A proline in a helix of a SWIM-type domain-containing protein from Haloarculaceae marked the site addressed by this antibody Fv. Charged side chains and a histidine lay around it, and a nearby strand carried threonine, arginine and tyrosine. All structures and binding effects described here came from computation, not from measurement.

Target sequence: MAATADAGDVDLAALAQLDDRDVKALTEPMDIYADDPATRDEQVAVYNHGTRYVIDLVAETCTCPDMLHRRPDGGCKHCRRIQFLRGEREIPAGVDPDALDETLREHIDDGGDR

Starting Fv: VH: QVQLVQSGAEVKKPGASVKVSCKASGYTSTTYLINWMRQAPGQGLEWMGWISFNTGKTTYADKFQGRVTFTLDTSISTAYMELSRLRSDDTAVYYCARTELDSTDKGFYYWGQGTLVTVSS VL: DVVMTQSPLSLPVTLGQPASISCRSSQSLVDSDDFSLLHWYLQKPGQSPQLLIYLASYRFSGVPDRFSGSGSGTDFTLKISRVEAEDVGVYYCMQALQLPPTFGQGTKLEIK

The two are predicted to dock like this:
């Protein structure tokens, strides 16, 4: 995140590698809770579009239909949001910070785990 | 495993009310919706609305707004549908069906056996 | 409201032969994760409806593999590869993307 960015300094190869799940993981509203009644110690709850999903941080699973039926490499959009929040998946430098979901942007602005 | 058991058939006169119960068993979660549908004789299915078992919040189909009320008794895992000011064209089989709140598909996975309500003079 | 249109409304079939039922919606049923929120139910004579297929193509638990669903967006098909006597009843498609959830008119499958 920079006040100004030179287009010549943007990593176009990294932007080109974002797929639809990455874009959704960066931009969709998701609220995440470690203390939800549905979760155990290694799990978090993710609320997306009014539905609660449970992510197992150790098994790297999610209860959403995408993980259940498609099992995408790199995980569903919910797992990828967790990966972005934990610094395990890098947000490309060319991404407009104002396009990020507010909760993700607030985490980065507060000096998250990166 | 999950079962929905409804109250028995009812015969009512026009202008009366009916209250149908739907008791859930075989599952202890409170994170689900109870949907209500009806099916007039020889006709298709019509959604009447739902109630959230964990919050008590209701949504009513526009056609039934003002005549139908959904309630809960969480101590006995039972949902109720009350339809007032009955007319002869309210004669139908009334169904409850469960939707899991953790599901994005909003499918009706488990159905009650149905309750025939007959409205006649 | 989303209008669901089934075809045919009456479907006489010879035992052991395939059957195919069409369902069309007035609006796309695709959600933000590219799932089509279209479900198929069977109501056998004298019974409540039972879920057969959810999200257009996934068989519900205990449903025989002779039942299959296909389609996306607005056009959907339920197929039975070899009809058995126990398959008799009325088949309904239902959309669950928009409130209120809405059903097709039903397709009555009968053995001729």
């Amino acid at each position: 995140m920079a006040a100004t960015a030179d287009a010549g300094d943007v990593d176009l190869a990294a932007l080109a590698q974002l797929d639809d799940r990455d874009v959704k993981a960066l931009t969709e509203p998701m609220d995440i809770y470690a203390d939800d009644p549905a979760t155990r110690d290694e799990q978090v709850a993710v609320y997306n579009h009014g539905t609660r999903y449970v992510i197992d941080l150790v098994a790297e699973t999610c209860t959403c239909p995408d993980m259940l039926h498609r099992r995408p490499d790199g995980g569903c959009k919910h797992c990828r949001r967790i990966q972005f929040l934990r610094g395990e998946r890098e947000i490309p430098a060319g991404v407009d910070p104002d396009a990020l979901d507010e909760t993700l942007r607030e985490h980065i602005d507060d000096g998250g785990d990166r | 495993q999950v079962q929905l058991v409804q109250s028995g058939a009812e015969v009512k006169k026009p202008g009366a009310s009916v209250k149908v119960s739907c008791k859930a068993s075989g599952y202890t979660s409170t994170t689900y919706l109870i949907n209500w549908m009806r099916q007039a004789p020889g006709q298709g299915l019509e959604w009447m609305g739902w109630i959230s078992f964990n919050t008590g919040k209701t949504t009513y189909a526009d056609k039934f707004q003002g005549r139908v009320t959904f309630t809960l008794d969480t101590s006995i895992s039972t949902a109720y549908m009350e339809l007032s000011r009955l007319r002869s064209d309210d004669t139908a089989v009334y169904y409850c069906a469960r939707t899991e709140l953790d599901s994005t598909d909003k499918g009706f996975y488990y159905w009650g056996q149905g309750t025939l309500v007959t409205v006649s003079s | 409201d989303v209008v669901m249109t089934q075809s045919p409304l009456s479907l006489p079939v010879t035992l052991g032969q395939p059957a195919s039922i069409s369902c069309r919606s007035s609006q796309s049923l695709v959600d933000s994760d590219d799932f089509s929120l279209l479900h198929w139910y069977l109501q056998k004579p004298g019974q409540s409806p039972q879920l057969l297929i959810y999200l257009a193509s996934y068989r519900f638990s205990g449903v025989p593999d002779r039942f299959s669903g296909s389609g996306s967006g607005t056009d959907f098909t339920l197929k039975i590869s070899r009809v058995e006597a126990e398959d008799v009843g009325v088949y309904y498609c239902m959309q669950a993307l928009q409130l209120p959830p809405t059903f097709g008119q039903g397709t009555k499958l009968e053995i001729k």

Heavy- and light-chain residues carry the prefixes H: and L:, target residues carry none, and numbering is sequential along each chain. In the starting model, the light chain covered P65, D66, H69 and R70 and made polar contacts with K24, H49 and K77, while the heavy chain rested on the strand at T51, R52 and Y53. Each round altered the incumbent, the best design up to that point.

In round 1, the predicted interface with H:K106Y was likely worse than that of the starting design. The CDR-H3 lysine had only grazed T51, and the tyrosine variant could not be placed reliably, so the contacts offered no explanation.

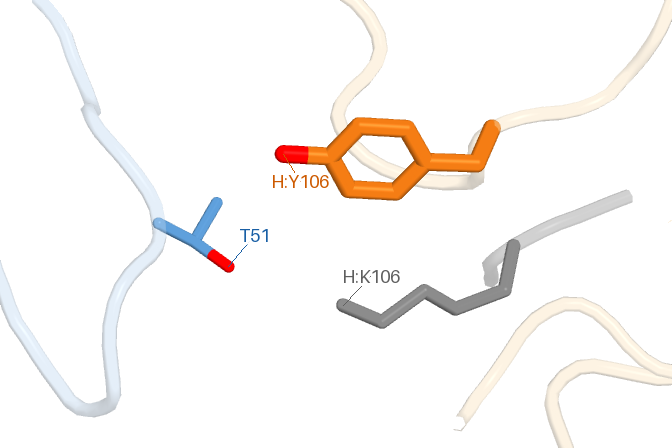
H:K106Y beside T51, with the old side chain in gray, the new one in orange and the target in blue. In every panel, a dashed line is a polar contact in that particular model; the discussion ignores those that don't recur across predictions.

When L:Y58F was introduced in round 2, predicted binding declined. The CDR-L2 tyrosine had lain against H69, and the variant had no dependable pose. Since phenylalanine retained the ring, the hydroxyl probably mattered at this polar surface.

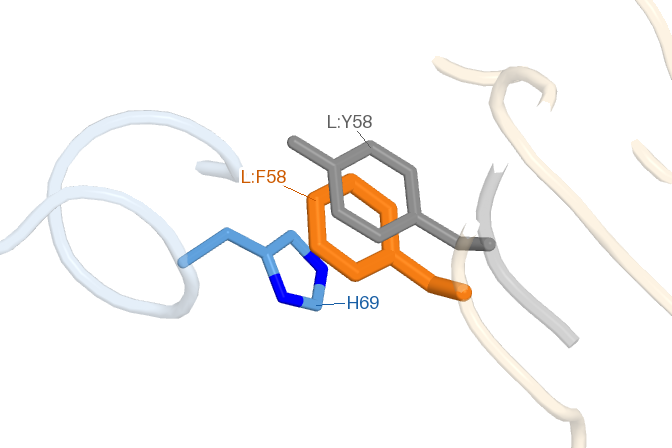
L:Y58F beside H69.

With L:D33E, L:F35D and L:Y58F in round 3, the target was expected to be held more weakly. In CDR-L1, L:D33 had formed a salt bridge with K77, and L:F35 had covered P65, D66 and R70. No reliable complex emerged. A carboxylate near D66 may have been repelled, although the set also included the already unfavorable L:Y58F.

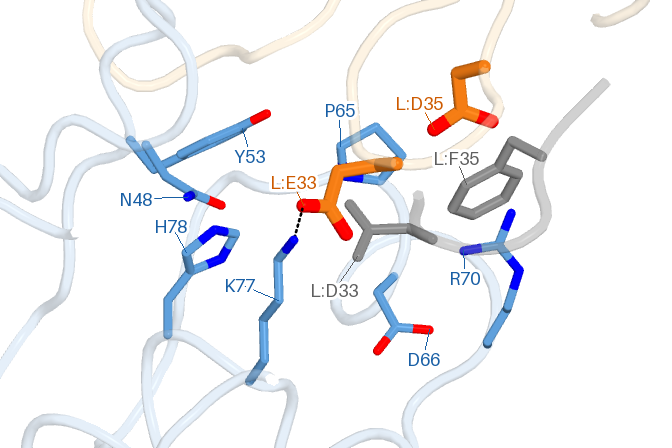
L:D33E and L:F35D among P65, D66, R70 and K77.

With H:D102Y, H:T104Q and L:F35Q in round 4, the modelled complex seemed more loosely bound. H:D102 had skimmed the strand, and H:T104 had leaned on T51 and Y53. The new arrangement was uncertain; loss of the L:F35 ring from P65 was one plausible cause.

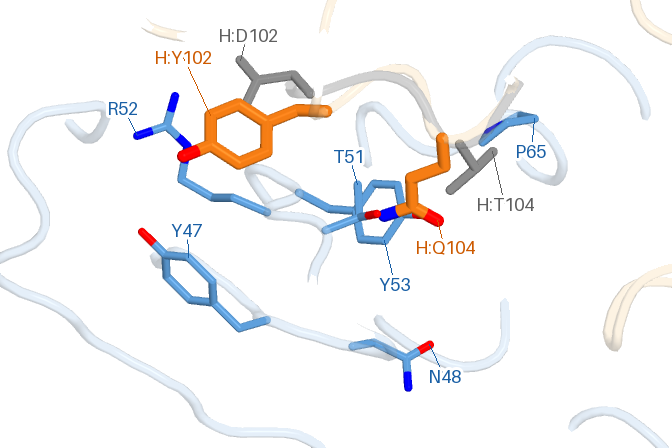
H:T104Q and H:D102Y near T51, R52 and Y53, with the variant laid onto the earlier pose.

Under L:S32N in round 5, the computed interface became neither appreciably stronger nor weaker, and the incumbent stayed. Asparagine reproduced the serine's backbone hydrogen bond to K24 and its hydrogen bond to H49, suggesting that either small, neutral polar residue suited this CDR-L1 position.

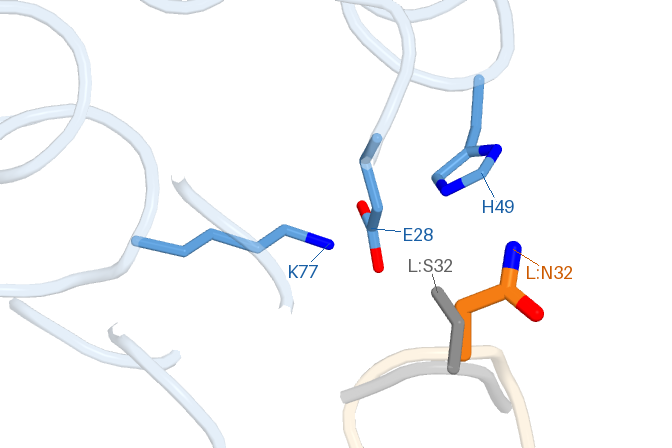
L:S32N near E28, H49 and K77.

In round 6, H:K106Y with L:S32N gave a predicted interface likely poorer than the incumbent's. The variant could not be positioned with confidence. Given the two single swaps, the tyrosine was the probable liability in this background.

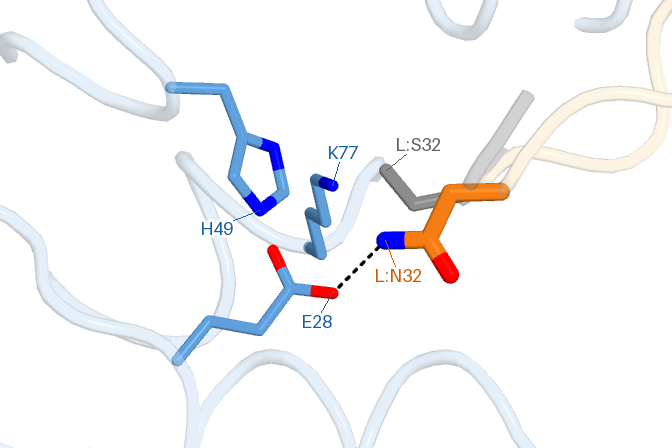
L:S32N, one of the paired swaps, with E28, H49 and K77.

When H:L101D, L:D34F and L:Y58F entered in round 7, computed binding fell. H:L101 had brushed T51 and R52, while L:D34 had made a backbone hydrogen bond to R70 and sat near the like-charged D20. Without a trustworthy pose, any relief of that repulsion could not be separated from the cost of L:Y58F.

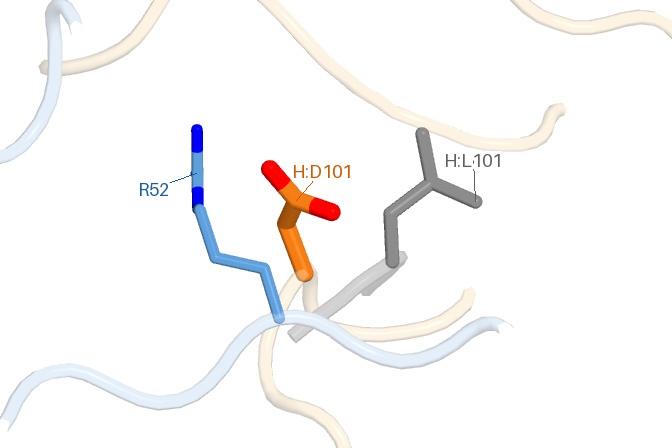
H:L101D beside R52, with the variant laid onto the earlier pose.

With H:D105I and L:S32N in round 8, the target was predicted to be held more tightly, and both swaps were carried forward. L:N32 kept the bonds to K24 and H49 and had been neutral alone, which pointed to H:D105I. Yet neither residue at H:105 touched the target steadily, and H:T104 lost its packing against T51 and Y53. The contacts did not explain the gain; removing a charge may have altered how CDR-H3 sat.

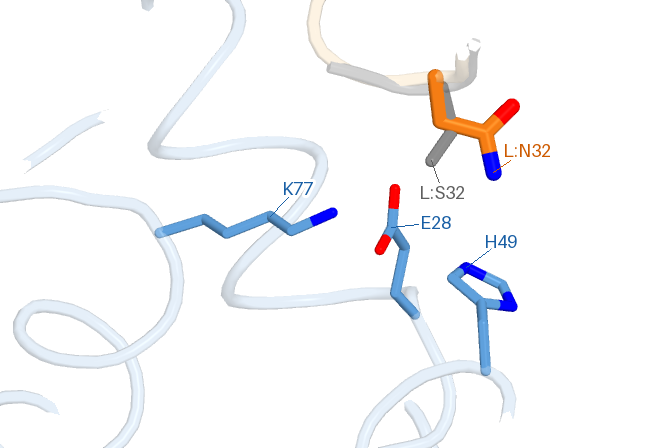
L:S32N shown with E28, H49 and K77.

With H:K106Y in round 9, the modelled complex seemed more tightly bound and became the incumbent. Where lysine had scarcely reached T51, tyrosine hydrogen-bonded to the backbone of T63 and C64 and lay against P65 and L68, a natural fit for a ring tipped with a hydroxyl. The pose shifted: H:S103 met T51, H:I105 met P65, and L:D34 no longer sat close to D20. This design differed from that of round 6 only by H:D105I, so the tyrosine's benefit apparently depended on its neighbor.

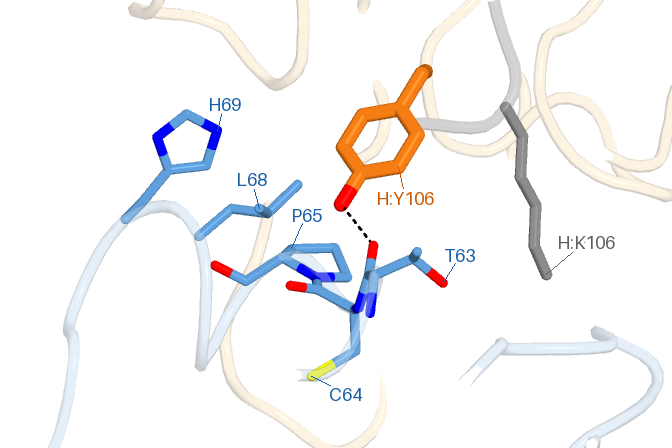
H:K106Y with T63, C64, P65 and L68, the old binder laid onto the new pose.

Under L:D33W and L:F35Y in round 10, the predicted interface became far weaker. L:D33 had by then bridged both K24 and K77, which a bulky, uncharged indole could not do. That loss probably contributed, though the variant had no credible pose and the added hydroxyl at L:35 was not tested alone.

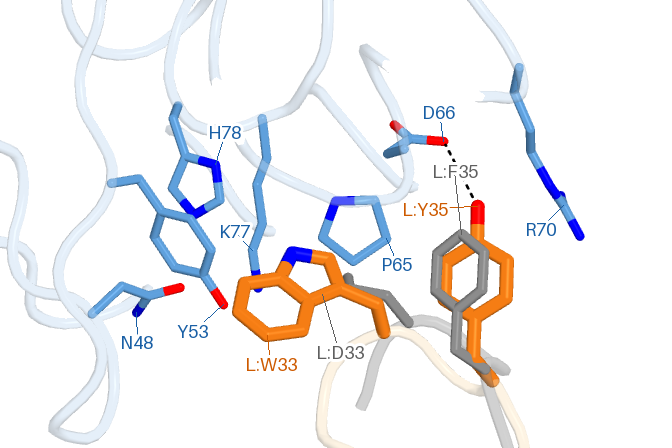
L:D33W and L:F35Y among P65, D66, R70 and K77.

In round 11, the computed interface for L:D33Q with L:Y58Q was likely much worse than the incumbent's. The glutamines removed the charge facing the two lysines and the ring lying on H69. No settled pose remained, suggesting that polarity alone could not replace at least one of them.

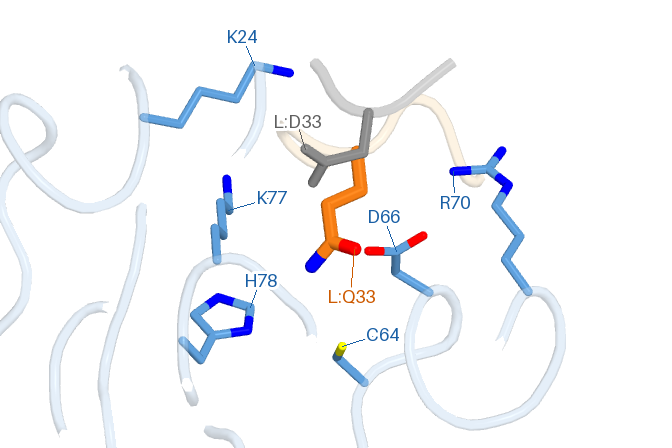
L:D33Q near K24, R70 and K77.

When H:T55S, H:T104P and H:Y109Q were introduced in round 12, predicted binding improved, and all three were kept. None of these positions, one in CDR-H2 and two in CDR-H3, contacted the target steadily before or after, and H:D102 lost a salt bridge with R52. Proline may have stiffened CDR-H3, but the contacts gave no reason for the gain and no single swap could be credited.

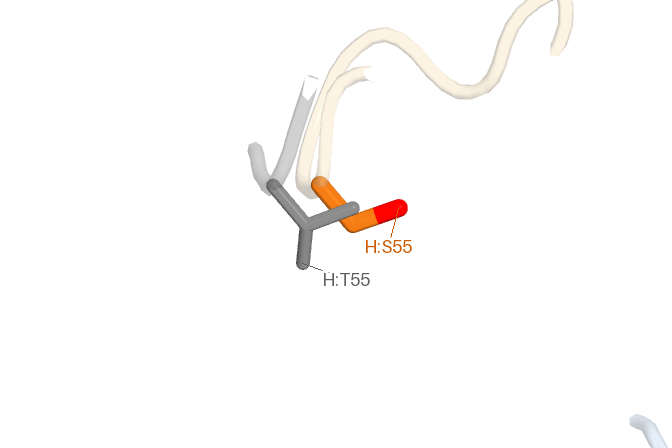
H:T55S, with no target residue close enough to be drawn.

With H:N54L, H:Y106W and L:N32D in round 13, the target was expected to be held far more weakly. H:N54 had lacked a stable contact, whereas H:Y106 had bonded to T63 and C64, and L:N32 to K24 and H49. The variant's placement was unresolved. Losing the tyrosine hydroxyl and adding an acid beside L:D33 and L:D34 could both have hurt.

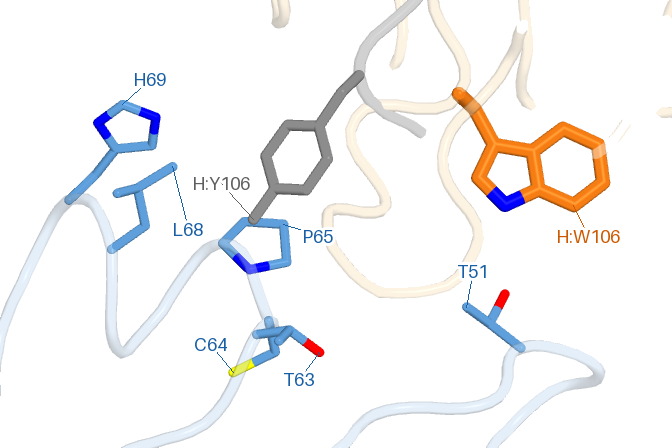
H:Y106W near T63, C64, P65 and L68, with the variant laid onto the earlier pose.

With L:F35Y and L:L55D in round 14, the modelled complex seemed much more loosely bound. Both original side chains had pressed against P65, and the variant yielded no reliable geometry. Aspartate was presumably a poor partner for the nonpolar proline ring next to acidic D66, though the tyrosine may have shared the cost.

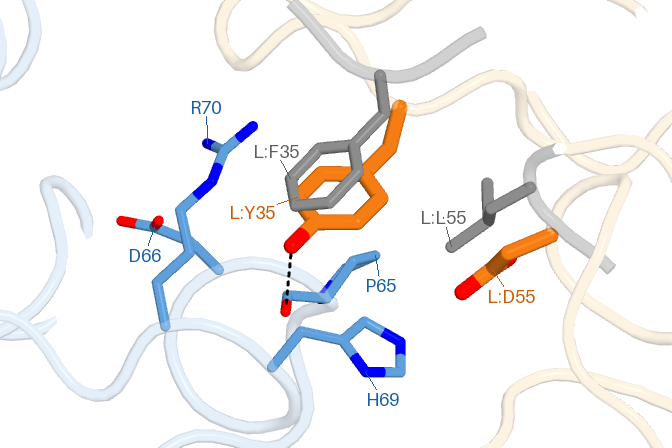
L:F35Y and L:L55D around P65, D66, H69 and R70.

Under H:L101I, H:S103R and H:Y106W in round 15, the computed interface became weaker. Isoleucine kept T51 but lost Y53, and arginine only brushed H49 and T51, giving up serine's hydrogen bond to the latter. Tryptophan covered C64, P65 and L68 without the backbone hydrogen bonds, and H:D102 lost its hold on R52. Added bulk apparently did not compensate for the missing polar contacts.

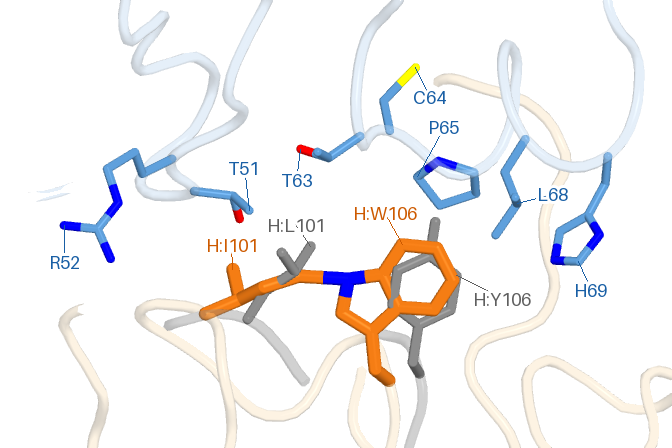
H:Y106W and H:L101I with T51, R52, C64, P65 and L68.

In round 16, the predicted interface with H:I105F and H:Y106K was likely inferior to the incumbent's. Phenylalanine extended the packing from P65 to C64 and L68, but lysine hardly reached L68 and made neither backbone bond. Although H:P104 met T51, H:L101 left Y53, hydrogen bonds to T51 and R52 disappeared, and L:D34 again approached D20. A ring at the neighboring position seemed no substitute for the tyrosine.

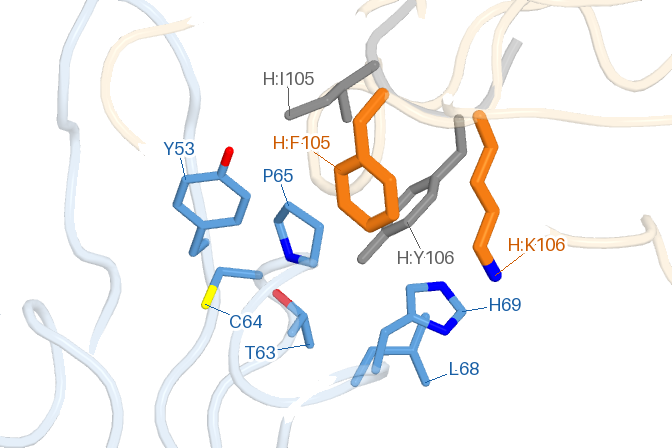
H:I105F and H:Y106K beside T63, C64, P65 and L68.

When H:T31W, L:N32Y and L:D33Q were introduced in round 17, predicted binding declined sharply. H:T31 of CDR-H1 had rested on R52, L:N32 on H49, and L:D33 on K77. No firm pose was obtained; crowding by two large rings and loss of the salt bridges to K24 and K77 were both possible causes.

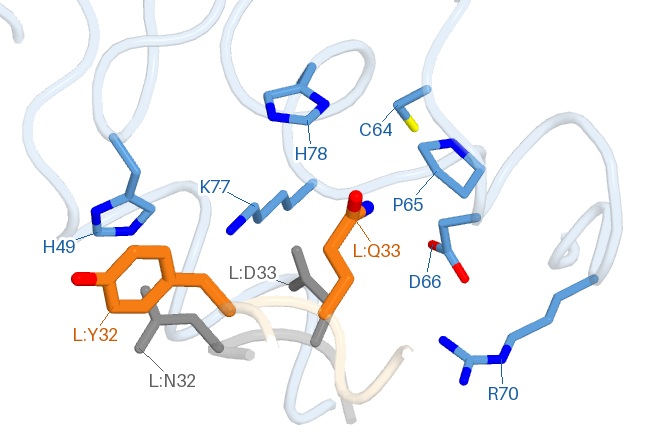
L:D33Q and L:N32Y near H49, R70 and K77.

The best design overall was that of round 12, carrying H:T55S, H:T104P, H:D105I, H:K106Y, H:Y109Q and L:S32N. It was predicted to bind far better than the start, with a confidently modelled interface.

Final Fv: VH: QVQLVQSGAEVKKPGASVKVSCKASGYTSTTYLINWMRQAPGQGLEWMGWISFNSGKTTYADKFQGRVTFTLDTSISTAYMELSRLRSDDTAVYYCARTELDSPIYGFQYWGQGTLVTVSS VL: DVVMTQSPLSLPVTLGQPASISCRSSQSLVDNDDFSLLHWYLQKPGQSPQLLIYLASYRFSGVPDRFSGSGSGTDFTLKISRVEAEDVGVYYCMQALQLPPTFGQGTKLEIK

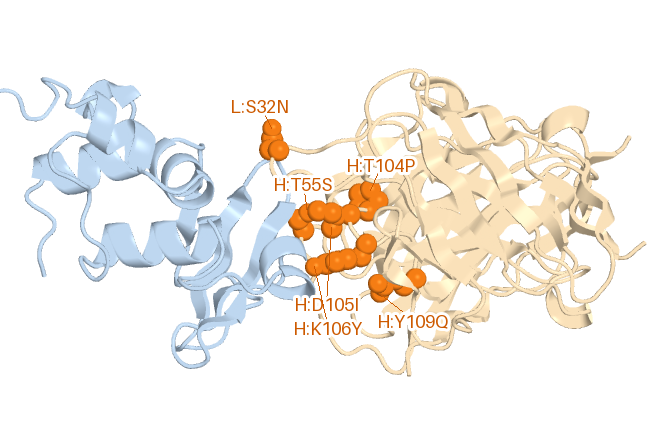
The whole final complex, with the target in pale blue, the binder in pale orange and side chains that differ from the start as orange spheres.

Overall, the predictions favored a binder that surrounded P65 with nonpolar side chains at L:F35, L:L55 and H:I105, and that reached the backbone of T63 and C64 with tyrosine at H:106. That tyrosine helped only once isoleucine had replaced the adjacent aspartate. They also favored aspartate at L:33 for K24 and K77, serine or asparagine at L:32 for H49, and tyrosine at L:58 against H69, which framework L:Y54 also engaged. The strand was held by H:T31, H:L101 and the short hydrogen-bonding residues H:D102 and H:S103. Removing the L:Y58 hydroxyl was disfavored on its own. On the less direct evidence of combined swaps, so were neutralizing L:D33, placing acidic or more polar residues at L:35 or L:55, and exchanging H:Y106 for tryptophan or lysine.